Interviewer: What surface of the target does the binder cover?

Designer: A mostly helical stretch and its adjoining loop on the putative catalytic core domain of a bacterial MazG NTP pyrophosphohydrolase. The binder is a 64-residue minibinder that lays two helices against it. Every structure and binding effect we discuss is computed, not measured.

Interviewer: The target sequence is: MFRDFQNEVKEWTLEAFGEAITADKVERNYRFLEESLELVQALGCTKDEAHQLVEYVFGRDAGEPVQEVGGTMLTLAALCNANAIGMTPAAELELNRVWGKIEQIRARQAAKPKHSPLPQ

The starting binder is: NRLTPEERDTIFIATNTFRAHLKIIRDDFADDVAESGGVTEKDLRNFVRNLRIARKLFRESLAQ

The predicted pose of the binder on its target:
């Protein structure tokens, strides 16, 4: 499941944005963080709590990326369990849904300032 | 006979997720129709495709 899904996402981003945007590490950071914040907001995290966590995390040394990917997956699964969300079907539906919106998503991406953490 | 706690959790998670998917698909269709200025064939195809996929994922969640 995870290896196939990662490859399927790459296919989608290449089709939507091309190779340069797909490989842009800074853009990938911004979109992942934005979506992560939207998730916890939907599940009841407050703005003040998010700001406190920002100060905590960025006041400490950075960890190893491979280990942090593992931790992200473990905590996402735990969050889904606590909220009775099927993690796999949520991910698979979203991927199939965005295939149907590829032109709208291209237009929004083309309007963004490069390397801005905020959407346009 | 009676469902185990694990089986009850599986059913609850699967049905909760499926209900959320139906809401997402409905809202997405309403947004598409509003943007198109009416119900287009493309909007209907996307709606039906998303429903078919959500049903498939629901069945798979129950078979696990």
């Amino acid at each position: 499941m995870f290896r196939d899904f990662q490859n399927e996402v790459k296919e989608w981003t290449l089709e939507a944005f091309g190779e340069a945007i797909t490989a842009d590490k800074v853009e990938r950071n911004y979109r992942f963080l934005e979506e992560s914040l939207e998730l916890v907001q939907a599940l009841g995290c407050t703005k003040d709590e998010a700001h406190q966590l920002v100060e905590y995390v960025f006041g400490r040394d950075a960890g190893e990326p491979v280990q942090e990917v593992g931790g992200t997956m473990l905590t996402l699964a735990a969050l889904c369990n606590a909220n009775a969300i099927g993690m796999t079907p949520a991910a698979e539906l979203e991927l199939n849904r965005v295939w149907g919106k590829i032109e709208q998503i291209r237009a929004r991406q083309a309007a963004k300032p490069k390397h801005s953490p905020l959407p346009q | 006979n009676r469902l185990t706690p694990e089986e009850r959790d599986t059913i609850f998670i699967a049905t909760n997720t499926f209900r959320a998917h139906l809401k997402i698909i409905r809202d997405d269709f309403a947004d598409d129709v509003a943007e198109s200025g009416g119900v287009t064939e493309k909007d209907l195809r996307n709606f039906v495709r998303n429903l078919r996929i959500a049903r498939k994922l629901f069945r798979e969640s129950l078979a696990q």

How do they fit together?

Designer: The binder's first helix meets the target's loop at Ala84 and Gly86, passes Pro89 and Leu93, and sets acidic side chains against Arg97 and Lys101. Its second helix covers the target's Pro89, Glu92, Leu93 and Asn96. Each round alters the current lead, the best binder so far, which is initially this one.

Interviewer: We begin with Glu35Phe and Ile53Leu. True or false: this variant is predicted to bind less tightly than the starting design.

Designer: False; it is predicted to bind more tightly and becomes the current lead. In the first helix, Glu35 only grazes the target's Gln104, whereas phenylalanine rests against Gln104 and Ala107. In the second, leucine keeps isoleucine's contacts with the target's Leu93 and Asn96. The binder's Asp32 also gains a hydrogen bond to Gln104. Added packing may help, but neither substitution can take the credit alone.

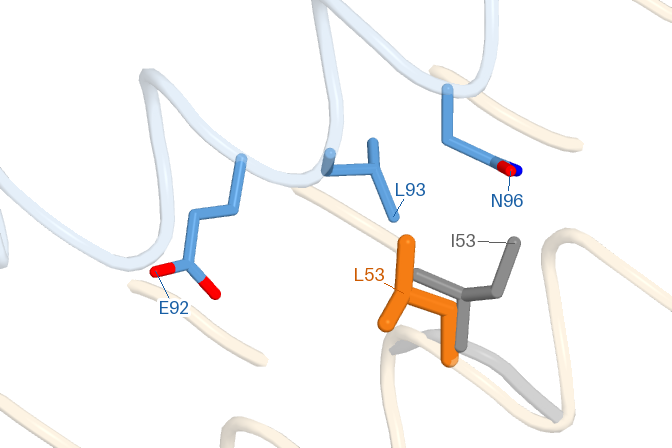
Ile53Leu near the target's Glu92, Leu93 and Asn96, with the old side chain gray, the new one orange and target residues blue. Each close-up shows one of several predicted models, with close polar atoms joined by dashes; some don't hold up in repeat predictions, and the text doesn't count them.

Interviewer: How would you classify the effect of Asn50Leu on predicted affinity: enhancing, neutral or detrimental?

Designer: Strongly detrimental, so Asn50 stays. From the second helix it hydrogen-bonds to the target's Asn96, which leucine cannot do. The variant has no reliable modelled placement, however, so the cause is uncertain.

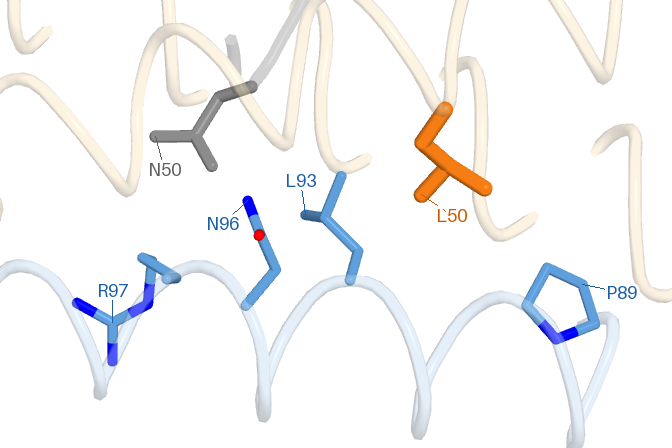
Asn50Leu laid onto the earlier design's pose, with the target's Pro89, Leu93, Asn96 and Arg97.

Interviewer: Where does Leu57Lys stand relative to the current lead?

Designer: Far behind in predicted binding, and it is dropped. Leu57, in the second helix, nestles against the target's Pro89, Glu92 and Leu93. Lysine could in principle pair with Glu92, but no dependable arrangement emerges. A charge probably suits this largely nonpolar patch poorly.

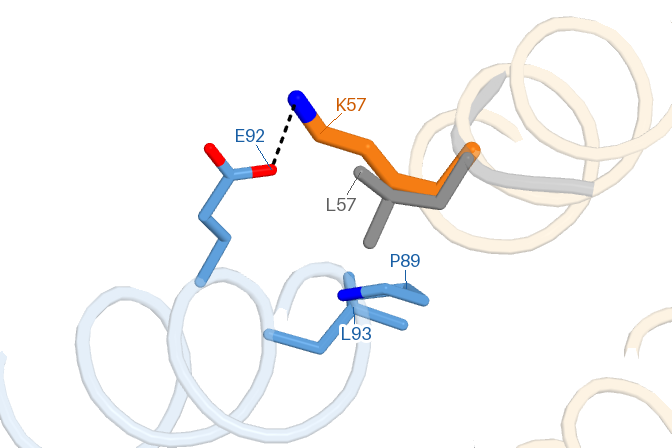
Leu57Lys beside the target's Pro89, Glu92 and Leu93.

Interviewer: Would you expect Asn46His to destabilise the complex?

Designer: No, predicted stability stays about the same. Asn46, in the second helix, just brushes the target's Gly100, while histidine lies against both Arg97 and Gly100. The extra contact brings no clear benefit, so the current lead keeps asparagine.

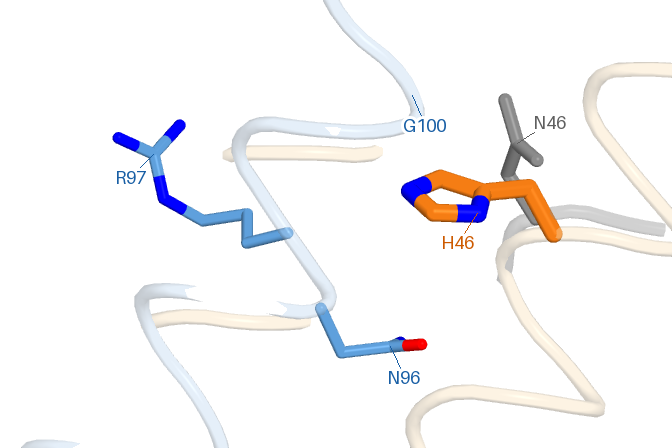
Asn46His near the target's Asn96, Arg97 and Gly100.

Interviewer: True or false: Asp31Glu weakens predicted binding.

Designer: False; it strengthens predicted binding and is carried forward. Asp31, in the first helix, hardly reaches the target's Lys101, but glutamate forms a salt bridge with it. The charge is unchanged, so the gain likely comes from the extra methylene bringing the carboxylate within range.

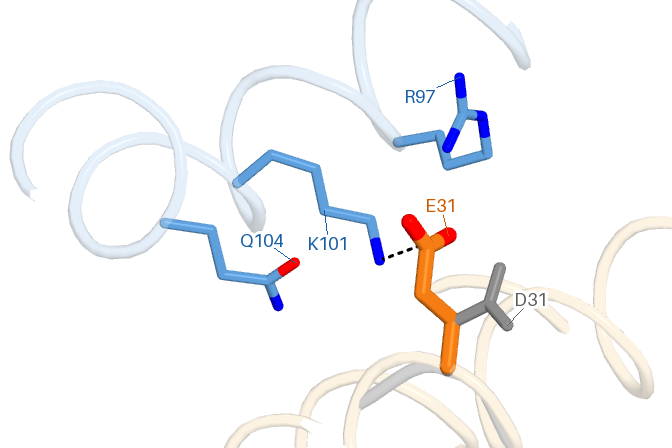
Asp31Glu with the target's Arg97, Lys101 and Gln104.

Interviewer: Are Thr17Phe and Ser61Phe together enhancing, neutral or detrimental?

Designer: Severely detrimental to predicted affinity, and neither is kept. Thr17, in the first helix, hydrogen-bonds to the backbone of the target's Gly86 and leans on Pro89, which Ser61 skims from the second helix. The variant cannot be placed with confidence. Losing threonine's hydroxyl or crowding Pro89 with rings could explain this, but the two substitutions cannot be separated.

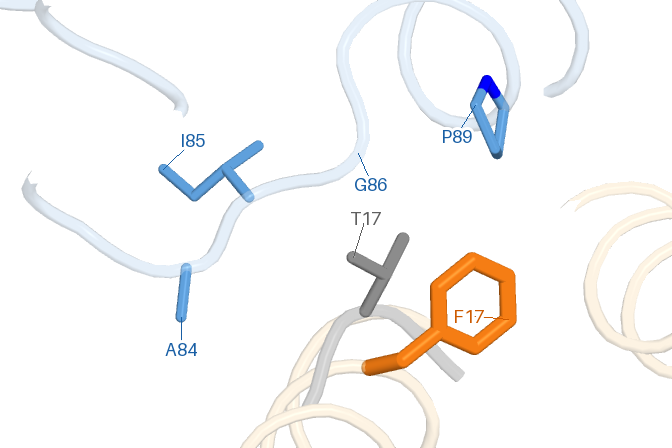
Thr17Phe beside the target's Ala84, Ile85, Gly86 and Pro89.

Interviewer: How does Phe35Ser with Leu53Tyr compare with the current lead?

Designer: It falls far behind in predicted binding and is discarded. At this stage Phe35 lies against the target's Glu103 and Gln104, and Leu53 against Leu93 and Asn96. Serine offers much less packing surface, while tyrosine needs more room than leucine. Either could matter, and the model gives no trustworthy arrangement to inspect.

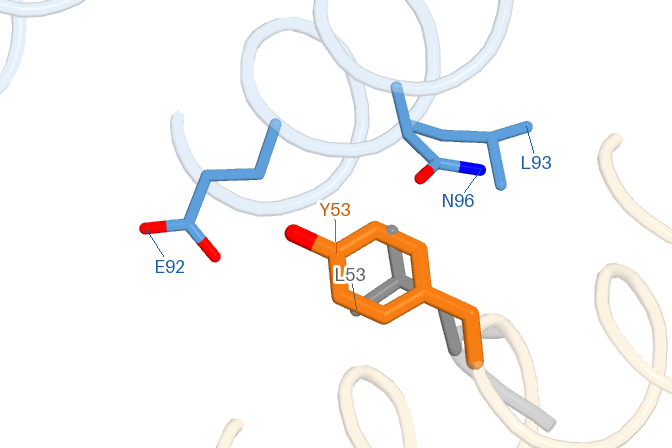
Leu53Tyr near the target's Glu92, Leu93 and Asn96.

Interviewer: Would you expect Leu57Asp to destabilise the complex?

Designer: Yes, the predicted destabilisation is large, so Leu57 remains. Again there is no convincing placement. Aspartate would take leucine's nonpolar surface away from the target's Pro89 and Leu93 and put a negative charge near Glu92. Since both charges fare badly here, the loss of hydrophobic packing is the likelier shared cause.

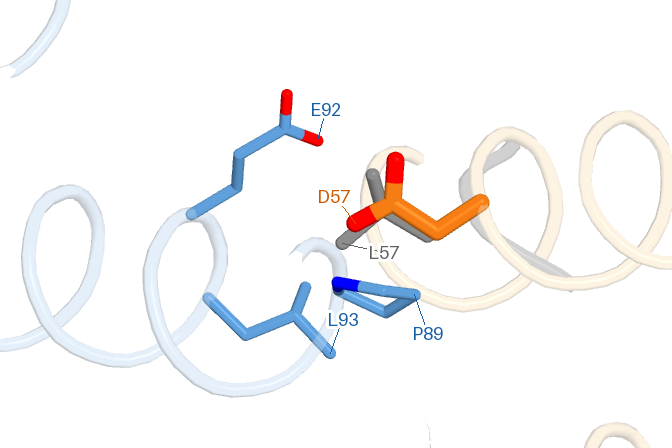
Leu57Asp beside the target's Pro89, Glu92 and Leu93.

Interviewer: Asn50Leu comes up again, now in the binder carrying Glu31. True or false: it is predicted to bind less tightly than the current lead.

Designer: False; this time it is predicted to bind more tightly, and Leu50 is adopted. It trades asparagine's hydrogen bond to the target's Asn96 for packing against Asn96 and Arg97, so that bond appears dispensable. Only Asp31Glu separates this variant from the earlier one, and the contacts do not explain the reversal. The benefit may depend on the rest of the binder, or the earlier prediction may be unreliable.

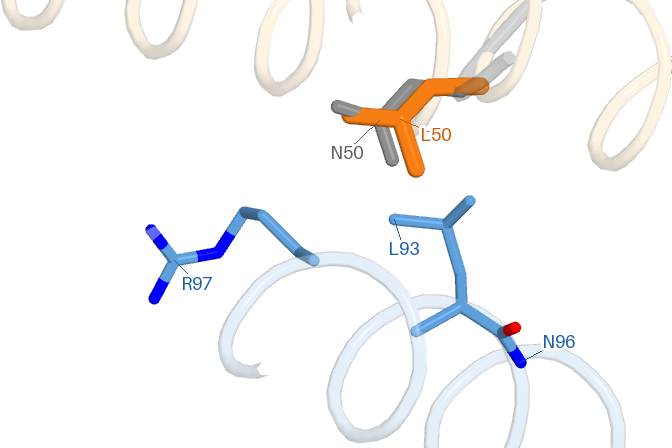
Asn50Leu with the target's Leu93, Asn96 and Arg97.

Interviewer: How would you classify Phe35Tyr?

Designer: Neutral for predicted affinity, so phenylalanine stays. Its ring touches the target's Glu103 and Gln104, while tyrosine's keeps only the Gln104 contact. The added hydroxyl finds no hydrogen-bond partner on the target, and either ring seems to serve.

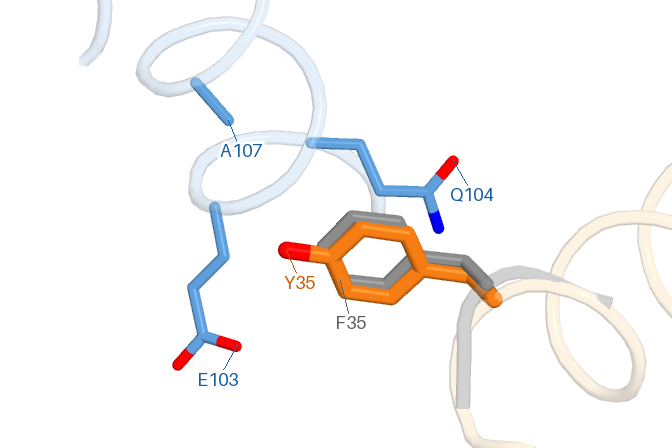
Phe35Tyr near the target's Glu103, Gln104 and Ala107.

Interviewer: Where does Glu31Trp with Leu53Gln stand?

Designer: Behind the current lead in predicted binding, so we leave both out. Tryptophan exchanges the salt bridge to the target's Lys101 for a hydrogen bond to Gln104. Glutamine still lies against the target's Leu93 and Asn96 and adds hydrogen bonds to Asn96 and the Glu92 backbone. The binder's Arg49 also gains a bond to Asn96. These may not repay the lost charge pair or the cost of stripping water from a polar group, though the blame cannot be divided.

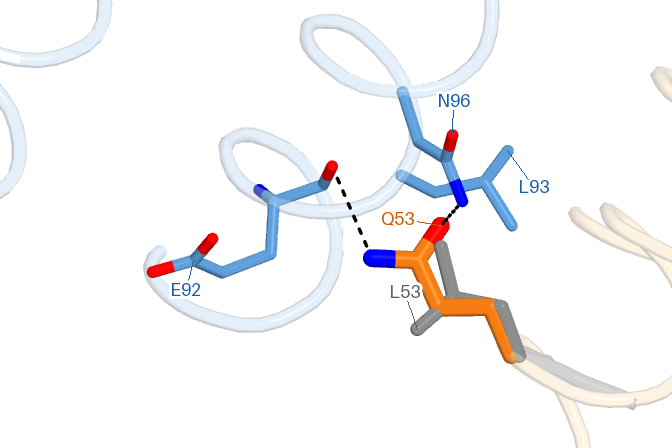
Leu53Gln with the target's Glu92, Leu93 and Asn96.

Interviewer: Would you expect Asp32Asn to destabilise the complex?

Designer: No, the complex is predicted to be stabilised, and this becomes the current lead. Asp32, in the first helix, has a salt bridge to the target's Lys101 and a hydrogen bond to Gln104; asparagine hydrogen-bonds to both. Farther away, the binder's Ile13 gains contact with the target's Ile85. The binder's Asp28 and Glu31 already supply negative charge near Lys101, so a neutral amide may ease repulsion while keeping the same partners.

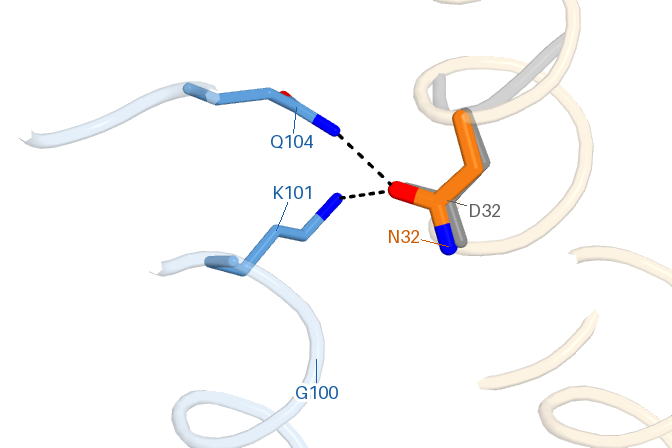
Asp32Asn near the target's Gly100, Lys101 and Gln104.

Interviewer: True or false: the Ile13Phe variant is predicted to bind less tightly.

Designer: True, much less tightly, so Ile13 is retained. It sits in the first helix against the target's loop residues Ala84 and Ile85. Phenylalanine keeps those contacts and reaches Asn81, while the binder's Asn16 gains a hydrogen bond to the backbone of the target's Asn83. The contacts do not account for the drop; perhaps the larger ring fits the loop awkwardly.

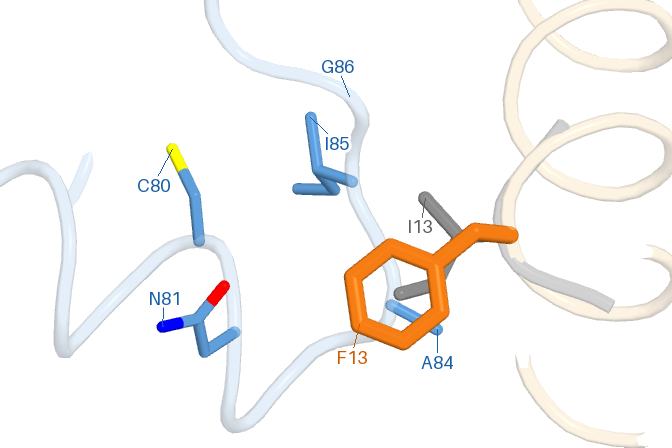
Ile13Phe with the target's Cys80, Asn81, Ala84, Ile85 and Gly86.

Interviewer: Is Arg49Tyr enhancing, neutral or detrimental?

Designer: Detrimental to predicted affinity, and it is set aside. From the second helix, Arg49 hydrogen-bonds to the backbone of the target's Asn96. Tyrosine touches and bonds to Asn96, but that backbone link goes, as does the contact between the binder's Ile13 and the target's Ile85. Arginine's flexible reach may suit the site better than a rigid ring.

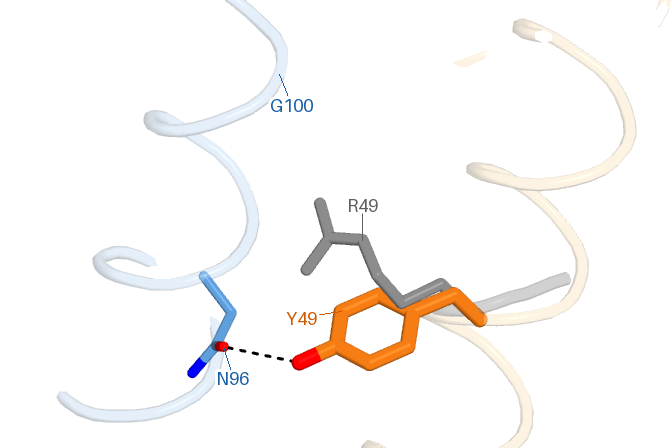
Arg49Tyr near the target's Asn96 and Gly100.

Interviewer: Where does His21Phe come out against the current lead?

Designer: Behind it in predicted binding, so histidine stays. His21, in the first helix, rests on the target's Pro89 and Leu93. Phenylalanine adds Ala90, and the binder's Ile24 picks up Leu93. But the binder's Thr17 loses its packing with Pro89, and Ile13 loses the target's Ile85. That suggests the larger ring shifts the helix, gaining locally at its neighbours' expense.

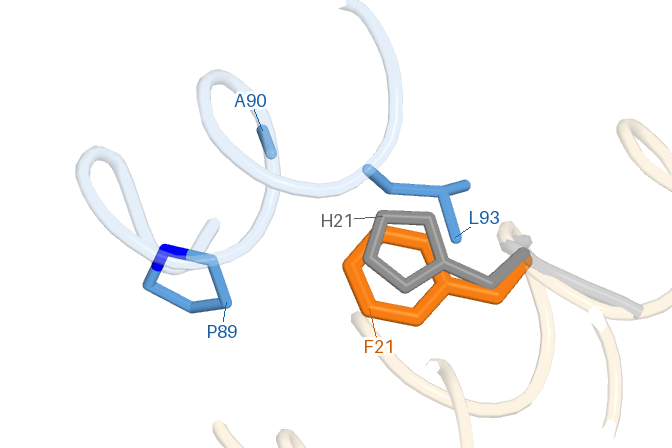
His21Phe beside the target's Pro89, Ala90 and Leu93.

Interviewer: Would you expect Asn16His with Leu53Asn to destabilise the complex?

Designer: Yes, it is likely destabilised, and the current lead is unchanged. Histidine preserves Asn16's hydrogen bond to the backbone of the target's Ala84 and adds packing there. Asparagine at 53 touches and bonds to the target's Asn96 but, unlike leucine, misses Leu93. The binder's Ile13 also loses Ile85. Reduced nonpolar contact is a plausible cause, although neither substitution appears alone.

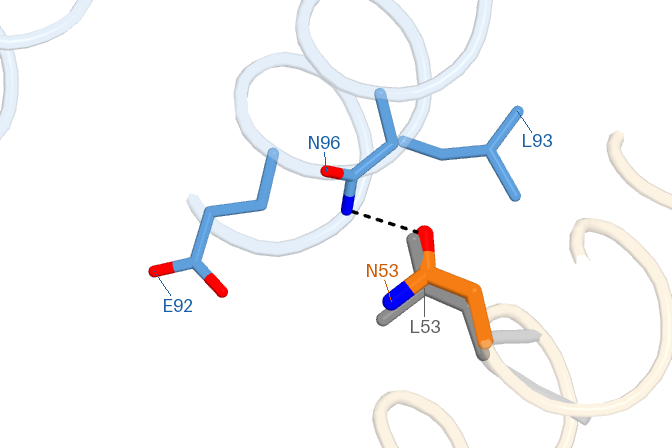
Leu53Asn with the target's Glu92, Leu93 and Asn96.

Interviewer: True or false: Lys42Ile lowers predicted affinity.

Designer: True, predicted binding is weaker, so Lys42 is kept. It reaches from the second helix to form a salt bridge with the target's Glu103. Isoleucine, shorter and uncharged, makes no lasting contact with the target, which points to the lost charge pair as the cause.

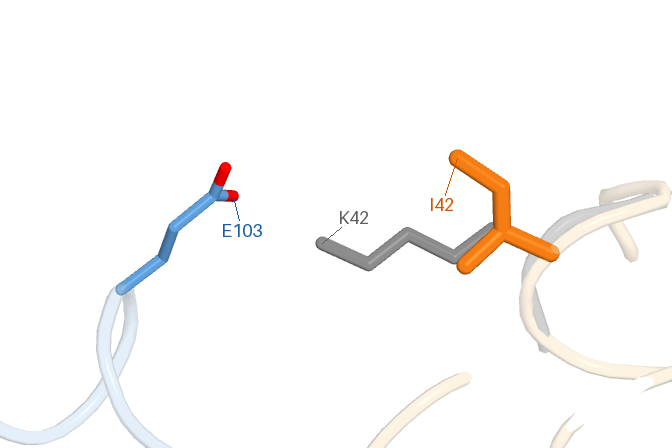
Lys42Ile near the target's Glu103.

Interviewer: Which design is best overall?

Designer: The one carrying Asp31Glu, Asp32Asn, Glu35Phe, Asn50Leu and Ile53Leu. Its predicted binding is far better than the starting design's, and its interface is modelled with confidence. Its sequence is: NRLTPEERDTIFIATNTFRAHLKIIRDDFAENVAFSGGVTEKDLRNFVRLLRLARKLFRESLAQ

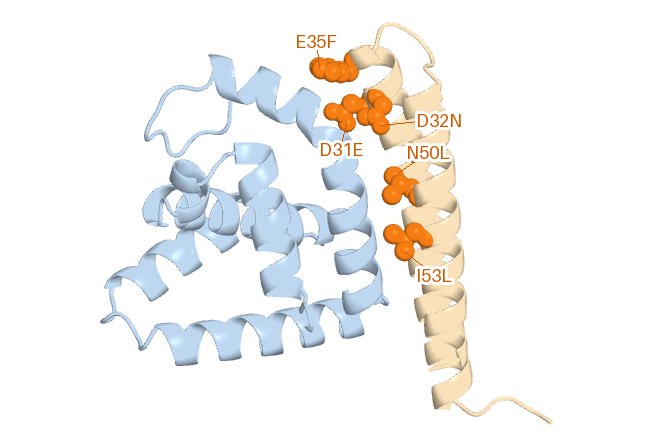
The whole final complex, with the target pale blue, the binder pale orange and side chains that differ from the start as orange spheres.

Interviewer: So what does this target want from a binder?

Designer: The predictions favor aliphatic side chains along the target's Pro89 to Arg97 stretch: Leu57 most clearly, with Leu53 and, less certainly, Leu50. Toward the loop, they favor keeping the binder's Ile13, Thr17 and His21, with Asn16 and Thr17 bonding to the target's backbone. Arg49 does likewise at Asn96.

On the charged part of the surface, they favor well-placed partners. The binder's Asp28 pairs with the target's Arg97 and Lys101, Glu31 with Lys101 and, in the final model, Arg108, and Lys42 with Glu103. Binder position 32 prefers a neutral amide, and 35 accepts either phenylalanine or tyrosine against the target's Gln104.

They argue against a charge at binder position 57, phenylalanine at 13 or 21, tyrosine at 49 and losing the lysine at 42. Polar or bulky replacements at 53 and a ring at 17 also look unfavorable, though these appear only alongside other substitutions. Above all, the predictions favor side chains that fit without disturbing their neighbours over those that merely add contacts.